Designing a minibinder for an AraC/XylS-type helix-turn-helix protein

A binder for this site has to cover aromatic and aliphatic side chains spread over several helices, while accommodating the arginines and other polar groups around them. The target is an HTH AraC/XylS-type domain-containing protein from Verrucomicrobiae, possibly just one domain of it. All structures and outcomes described here are computed, not measured.

Target sequence: MKDMAKIADLAATQFNVRFRSVLQMSPTDYVLSRRIQDAQKLLTESSESMADIAIDVGFVDQSHFTKRFRKVTGMTPLACRKRFRR

Starting binder, 91 residues: SNITGLTFREELEMAKRYFKKLMKYYKEGMKLFKELRKVLGDKKKAKKVLRKIVKVYKKTLKVLRKMPPVGKIAELYATIEEGLAEAEAML

In silico complex, binder last:
Amino acid sequence: MKDMAKIADLAATQFNVRFRSVLQMSPTDYVLSRRIQDAQKLLTESSESMADIAIDVGFVDQSHFTKRFRKVTGMTPLACRKRFRR
Amino acid sequence: SNITGLTFREELEMAKRYFKKLMKYYKEGMKLFKELRKVLGDKKKAKKVLRKIVKVYKKTLKVLRKMPPVGKIAELYATIEEGLAEAEAML
Repeated sequence: MKDMAKIADLAATQFNVRFRSVLQMSPTDYVLSRRIQDAQKLLTESSESMADIAIDVGFVDQSHFTKRFRKVTGMTPLACRKRFRR
Repeated sequence: SNITGLTFREELEMAKRYFKKLMKYYKEGMKLFKELRKVLGDKKKAKKVLRKIVKVYKKTLKVLRKMPPVGKIAELYATIEEGLAEAEAML
């Protein structure tokens, strides 16, 4: 019983904290973050321009793409390409 | 051309569906943990509730596997996997 009580308390705390973290992310923010992940692949695996990548992964323009990319990854798309070029 | 193969609107609709299921399972899980607290002194009753918790964890993992394993989603997946393993070890 003591082990079950400990598991229940710990599991409930982690369950609540992690679920609230995910559920506080909007579906729009989720989709945009997923699109940034796609962009990271294009930056490292292709020679597409930043403007083209922005459109290909669903942003209206390069400015919005660069802003979101930096927010999600901590660096600009150009810096990412230079660092992980191939 | 489009790396996803889906429109933004289609991806948004899928994301809303997944978040709705996650919210449903979150509410179900919180009810079950509350129930577990009430029966901690009764080994048989506690295990019965724990089996229900295992089912909710498995349902949640099924939804999360359909989502990209990034950021907070990956953290939630890892947390639930750990909780599931601990719960199953108690049964």

Each round edits the best design so far, called the parent. Edits always refer to binder residues.

1. What do M23V and T79Q do together? M23, in binder helix 1, touches target L23, while T79, in helix 3, lies against target Q14 and R18 and hydrogen-bonds to the arginine. Predicted affinity is about the same, so the parent stays. V23 still reaches target L23, and Q79 keeps only the packing against R18. Binder K72 also leaves target S21. These losses seem tolerable, though the two edits cannot be judged separately.

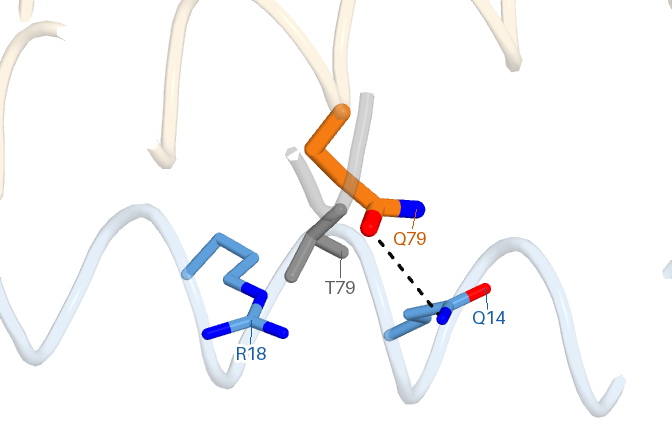
T79Q beside target Q14 and R18, with the old side chain in gray, the new one in orange and target residues in blue. Dashes in these pictures mark polar contacts in a single prediction; a bond that most other predictions lack is treated as absent in the text.

2. How does T60I fare in helix 2, where the threonine touches target F19? It is predicted to improve binding and becomes the parent. I60 contacts both F15 and F19 of the target, although binder T79 loses its hydrogen bond to target R18. Trading a hydroxyl for a little more hydrocarbon probably suits these aromatic rings.

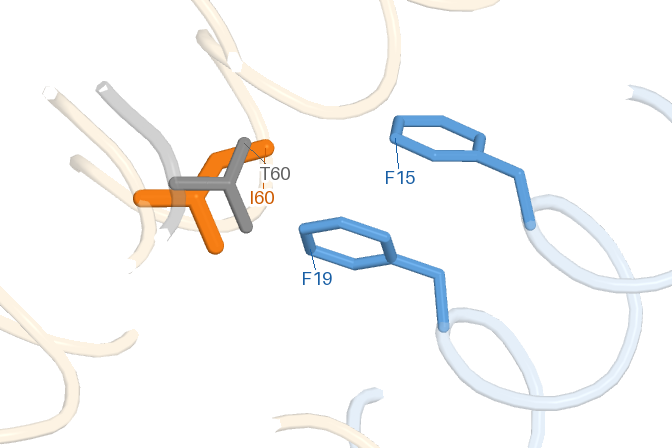
T60I with target F15 and F19.

3. Does L6F matter in the loop whose backbone at this position hydrogen-bonds to target R35? The modelled interaction holds steady, and the edit is dropped. F6 makes the same bond, which plausibly depends little on the side chain.

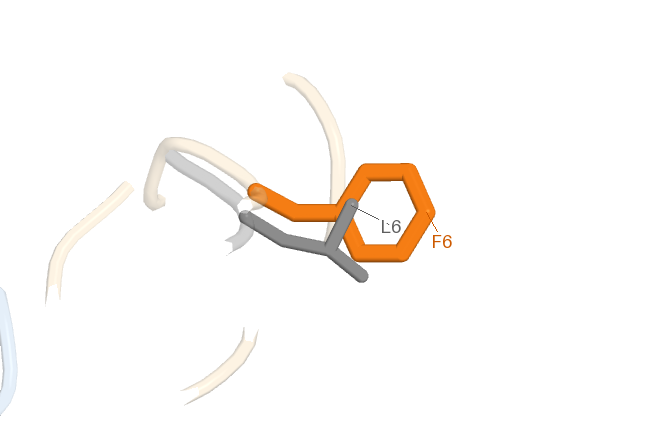
L6F, with no target residue near enough to draw.

4. What follows from L40F, at a loop leucine resting on target M4 and A5? Predicted affinity hardly moves, and the parent keeps leucine. F40 touches A5 but loses M4, so the larger ring apparently adds no useful packing.

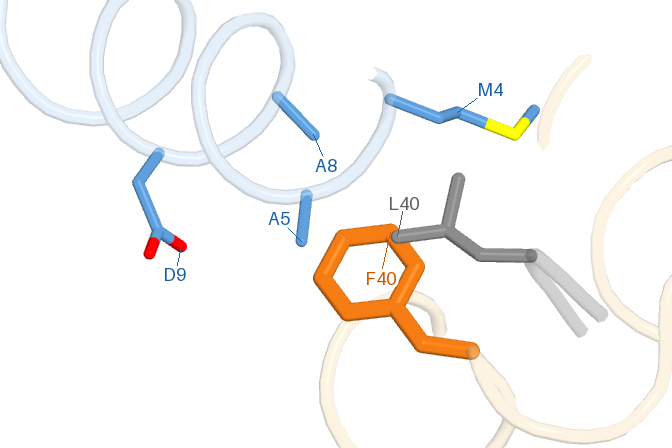
L40F near target M4, A5, A8 and D9.

5. What does G29V do in helix 1, where the glycine only grazes target F15? It matches the parent in silico and is not kept. V29 does settle against F15, a reminder that an added contact need not bring a predicted gain.

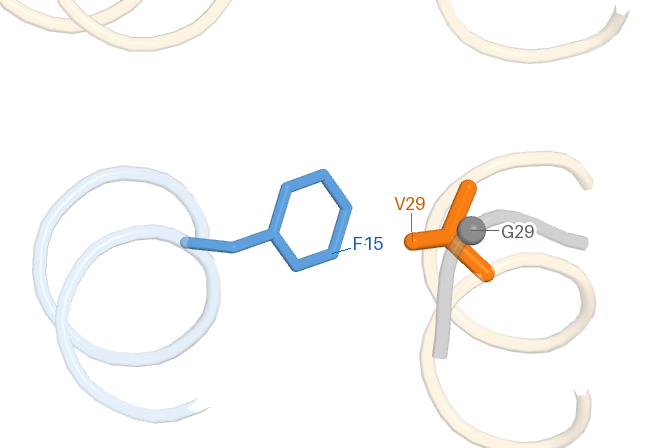
G29V next to target F15.

6. How does the interface respond to F19R, when this binder phenylalanine lies against target V22, M25, P27 and Y30? Predicted binding is essentially unchanged, so the parent stands. R19 hydrogen-bonds to the backbone of target L23 and M25 and touches L23 and P27. These polar bonds may offset the lost aromatic packing.

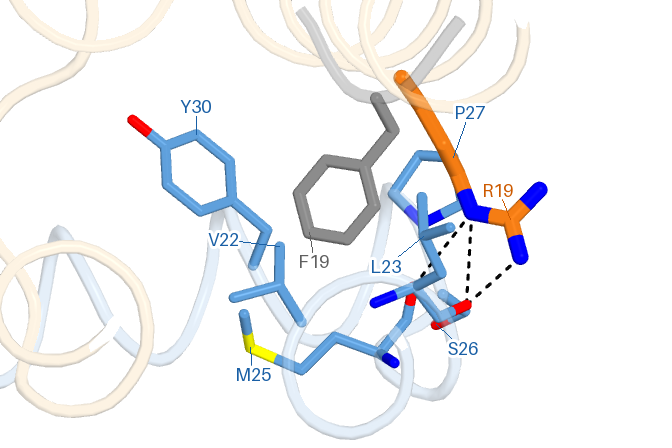
Binder F19R among target V22, L23, M25, P27 and Y30.

7. What happens with M30H, at a helix 1 methionine that contacts target F15 and N16? Predicted affinity stays level, and methionine is retained. H30 finds no consistent partner, and the binder shifts. Binder F8, L12 and K16 gain contacts with target T28, V31 and F15, respectively, while binder L12, K16 and F19 lose target T28, P27 and M25. The rearrangement may compensate for the missing methionine.

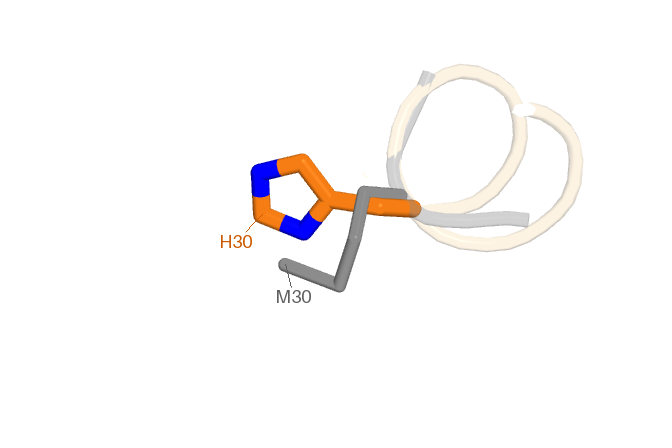
M30H, with the old binder overlaid on the new pose and no target residue near enough to draw.

8. What is the effect of L22P, where the helix 1 leucine meets target F19? The modelled interaction gets weaker, and the edit is discarded. P22 still touches that ring, but the binder's own F19 loses target V22. Proline lacks the backbone NH needed for a helical hydrogen bond, so it probably distorts this stretch.

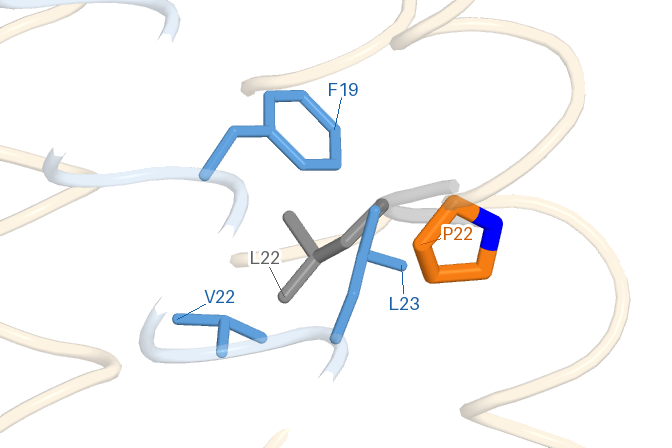
L22P with target F19, V22 and L23.

9. How does P68E fare at a loop proline that leans on target R34 and hydrogen-bonds through its backbone to target Y30? Predicted affinity rises, making this the new parent. E68 has the same contacts, with no salt bridge evident, so they do not explain the gain. Removing proline's constraint may let the loop sit more comfortably.

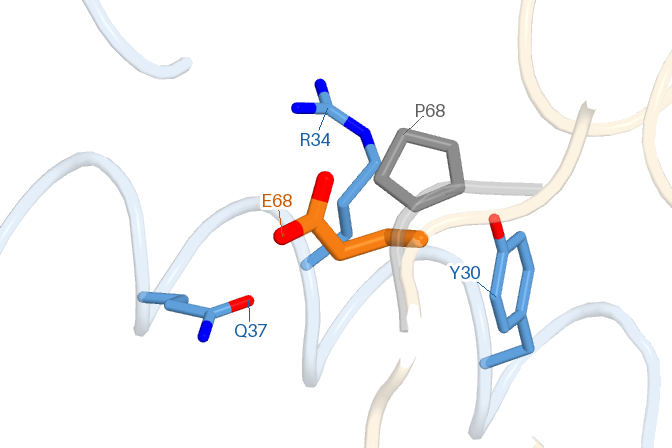
P68E beside target Y30, R34 and Q37.

10. What comes of Y26H, when the helix 1 tyrosine touches target F15, N16, F19, R20 and L23 and hydrogen-bonds to N16? Expected affinity is much the same, and tyrosine stays. H26 preserves the hydrogen bond and the packing with F15, F19 and L23, which may be enough. Binder R37 and K72 also pick up target A5 and V22, respectively.

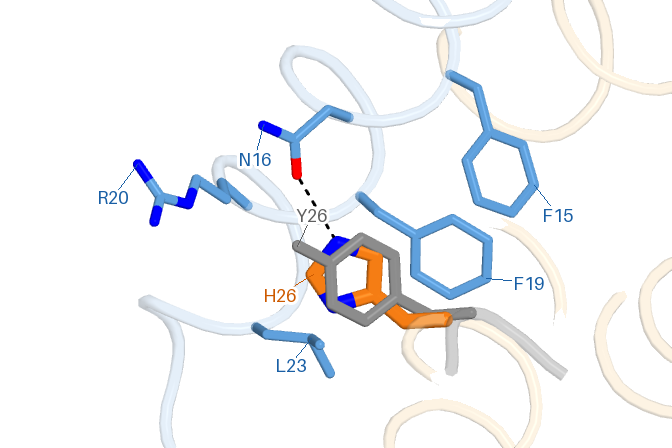
Y26H among target F15, N16, F19, R20 and L23.

11. Does G83L make a difference at a helix 3 glycine with no persistent target contact? The design performs like the parent in silico and is set aside. L83 reaches target A11 and F15, while binder K72 loses target S21. As in round 5, extra contact with F15 is not sufficient.

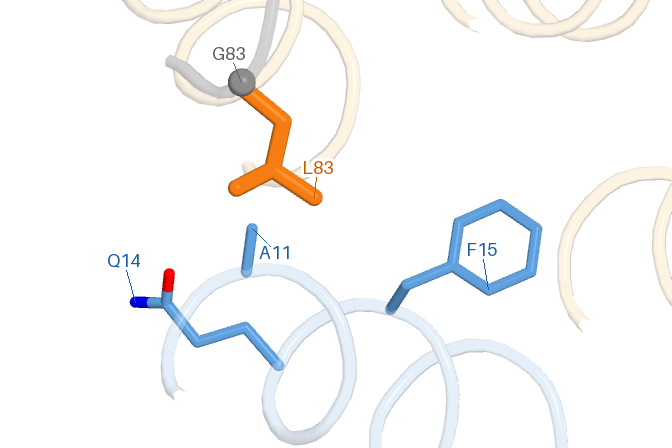
G83L near target A11, Q14 and F15.

12. What do the loop edits E68S and K72G do together? Binder E68 rests on target R34 and has a backbone hydrogen bond to target Y30, while binder K72 touches target S21. The pair is expected to enhance affinity, and both edits enter the parent. S68 keeps the earlier contacts and adds packing against Y30, whereas G72 only brushes target S21 and V22. Binder L40, V70 and E75 gain contacts with target M4, S33 and R18, respectively. Smaller residues may help the loop settle, but neither edit can be credited alone.

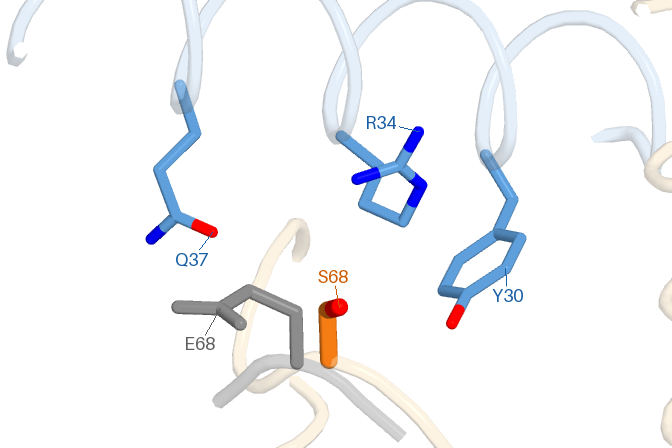
E68S with target Y30, R34 and Q37.

13. What does I60Y do where the isoleucine sits against target F15 and F19? Predicted affinity falls, so isoleucine remains. Y60 touches both rings and binder L36 gains target A8, but binder Y26 loses packing with target N16 and L23. Taken with round 2, this suggests room for a medium hydrophobic side chain, with tyrosine large enough to disturb its neighbours.

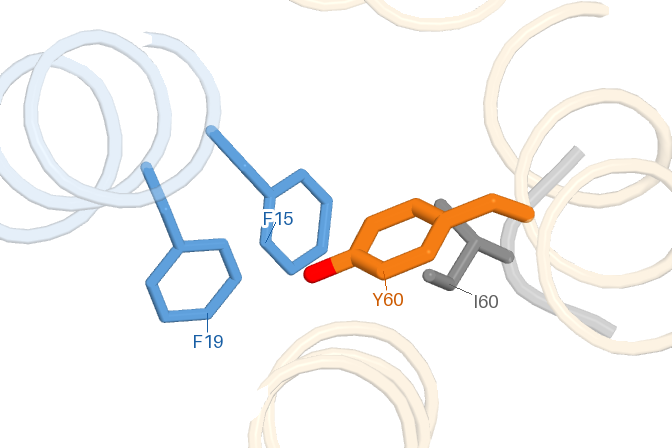
I60Y beside target F15 and F19.

14. How does E11W play out, given that this helix 1 glutamate contacts target V31 and R34 and forms salt bridges with R34 and R35? It is predicted to impair binding and is not adopted. W11 keeps the packing but cannot form either salt bridge, and binder L6 loses its backbone bond to R35. A new hydrogen bond from binder S68 to R34 apparently cannot make up for the lost charge pairing.

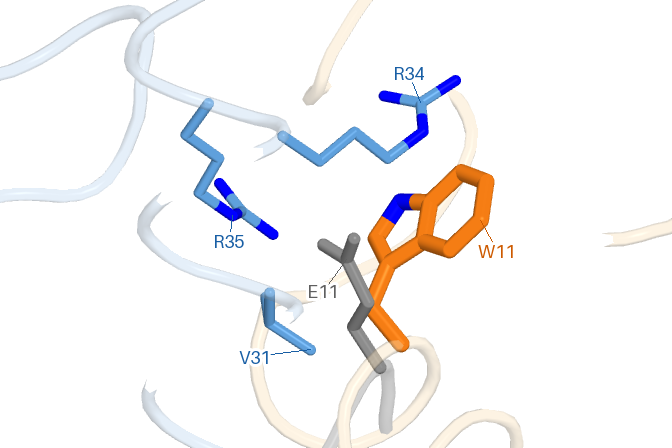
E11W with target V31, R34 and R35.

15. What about G29L, at the glycine that just skims target F15? It underperforms in silico, and the parent keeps glycine. L29 rests against F15, but neighbouring binder M30 loses target N16. Since valine is tolerated in an earlier parent, the longer leucine may exceed the available space.

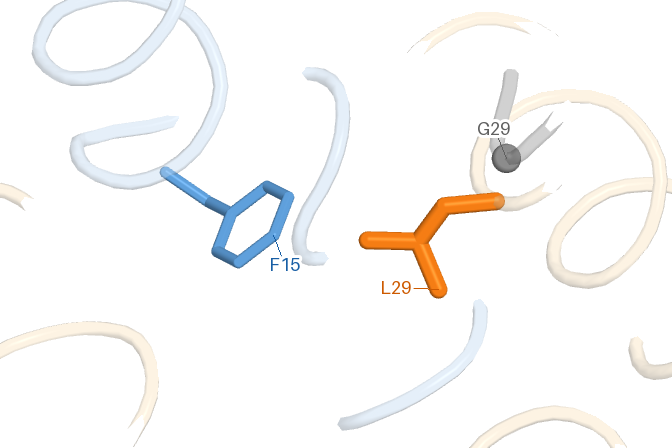
G29L next to target F15.

16. What results from F19L, at the binder ring that covers target V22, M25, P27 and Y30? The modelled interaction is about as strong as before, and the parent is unchanged. L19 retains only P27. Binder L6 also loses its backbone bond to target R35, and binder L40 loses target M4. The contacts do not explain why this costs so little.

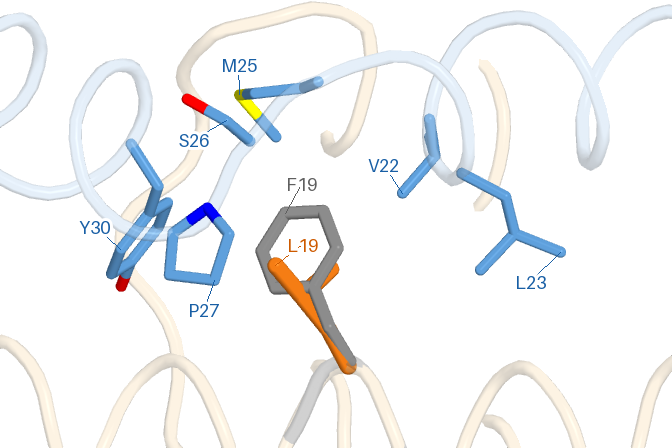
Binder F19L among target V22, L23, M25, P27 and Y30.

The best design overall comes from round 12. It carries T60I, P68S and K72G relative to the starting binder, which it far outperforms in silico, and its interface is predicted with confidence.

Final binder: SNITGLTFREELEMAKRYFKKLMKYYKEGMKLFKELRKVLGDKKKAKKVLRKIVKVYKKILKVLRKMSPVGGIAELYATIEEGLAEAEAML

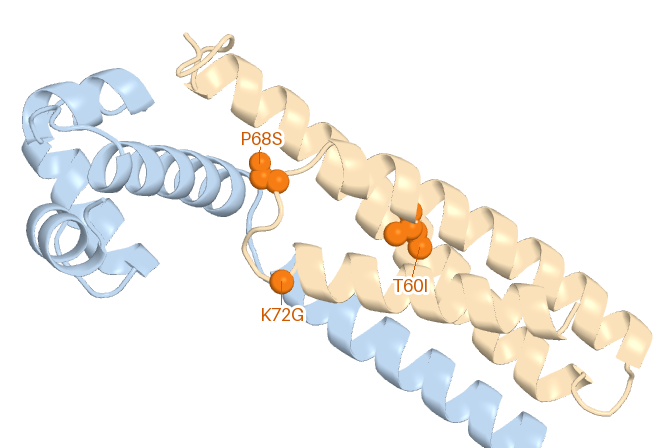
The final complex, with the target in pale blue, the binder in pale orange and side chains that differ from the start as orange spheres.

The predictions favor a hydrophobic face over target F15, F19 and L23, supplied by binder L22, M23, Y26, M30, F33, Y57, I60, L76 and I80. Position 60 does best with a medium aliphatic side chain, while position 26 accepts either tyrosine or histidine, both rings that can hydrogen-bond to target N16. Binder F8, L12, A15, F19 and I73 extend the nonpolar cover around target P27, Y30 and V31, though position 19 also tolerates arginine or leucine.

At the polar edge, the predictions favor glutamate at binder position 11, paired with target R34 and R35. Binder R37 also pairs with target D9, but no edit tests it. The loop near target Y30 does best with serine at 68 and glycine at 72 together. The models argue against proline at position 22 in helix 1, tryptophan in place of the charge at 11, and bulk such as tyrosine at 60 or leucine at 29.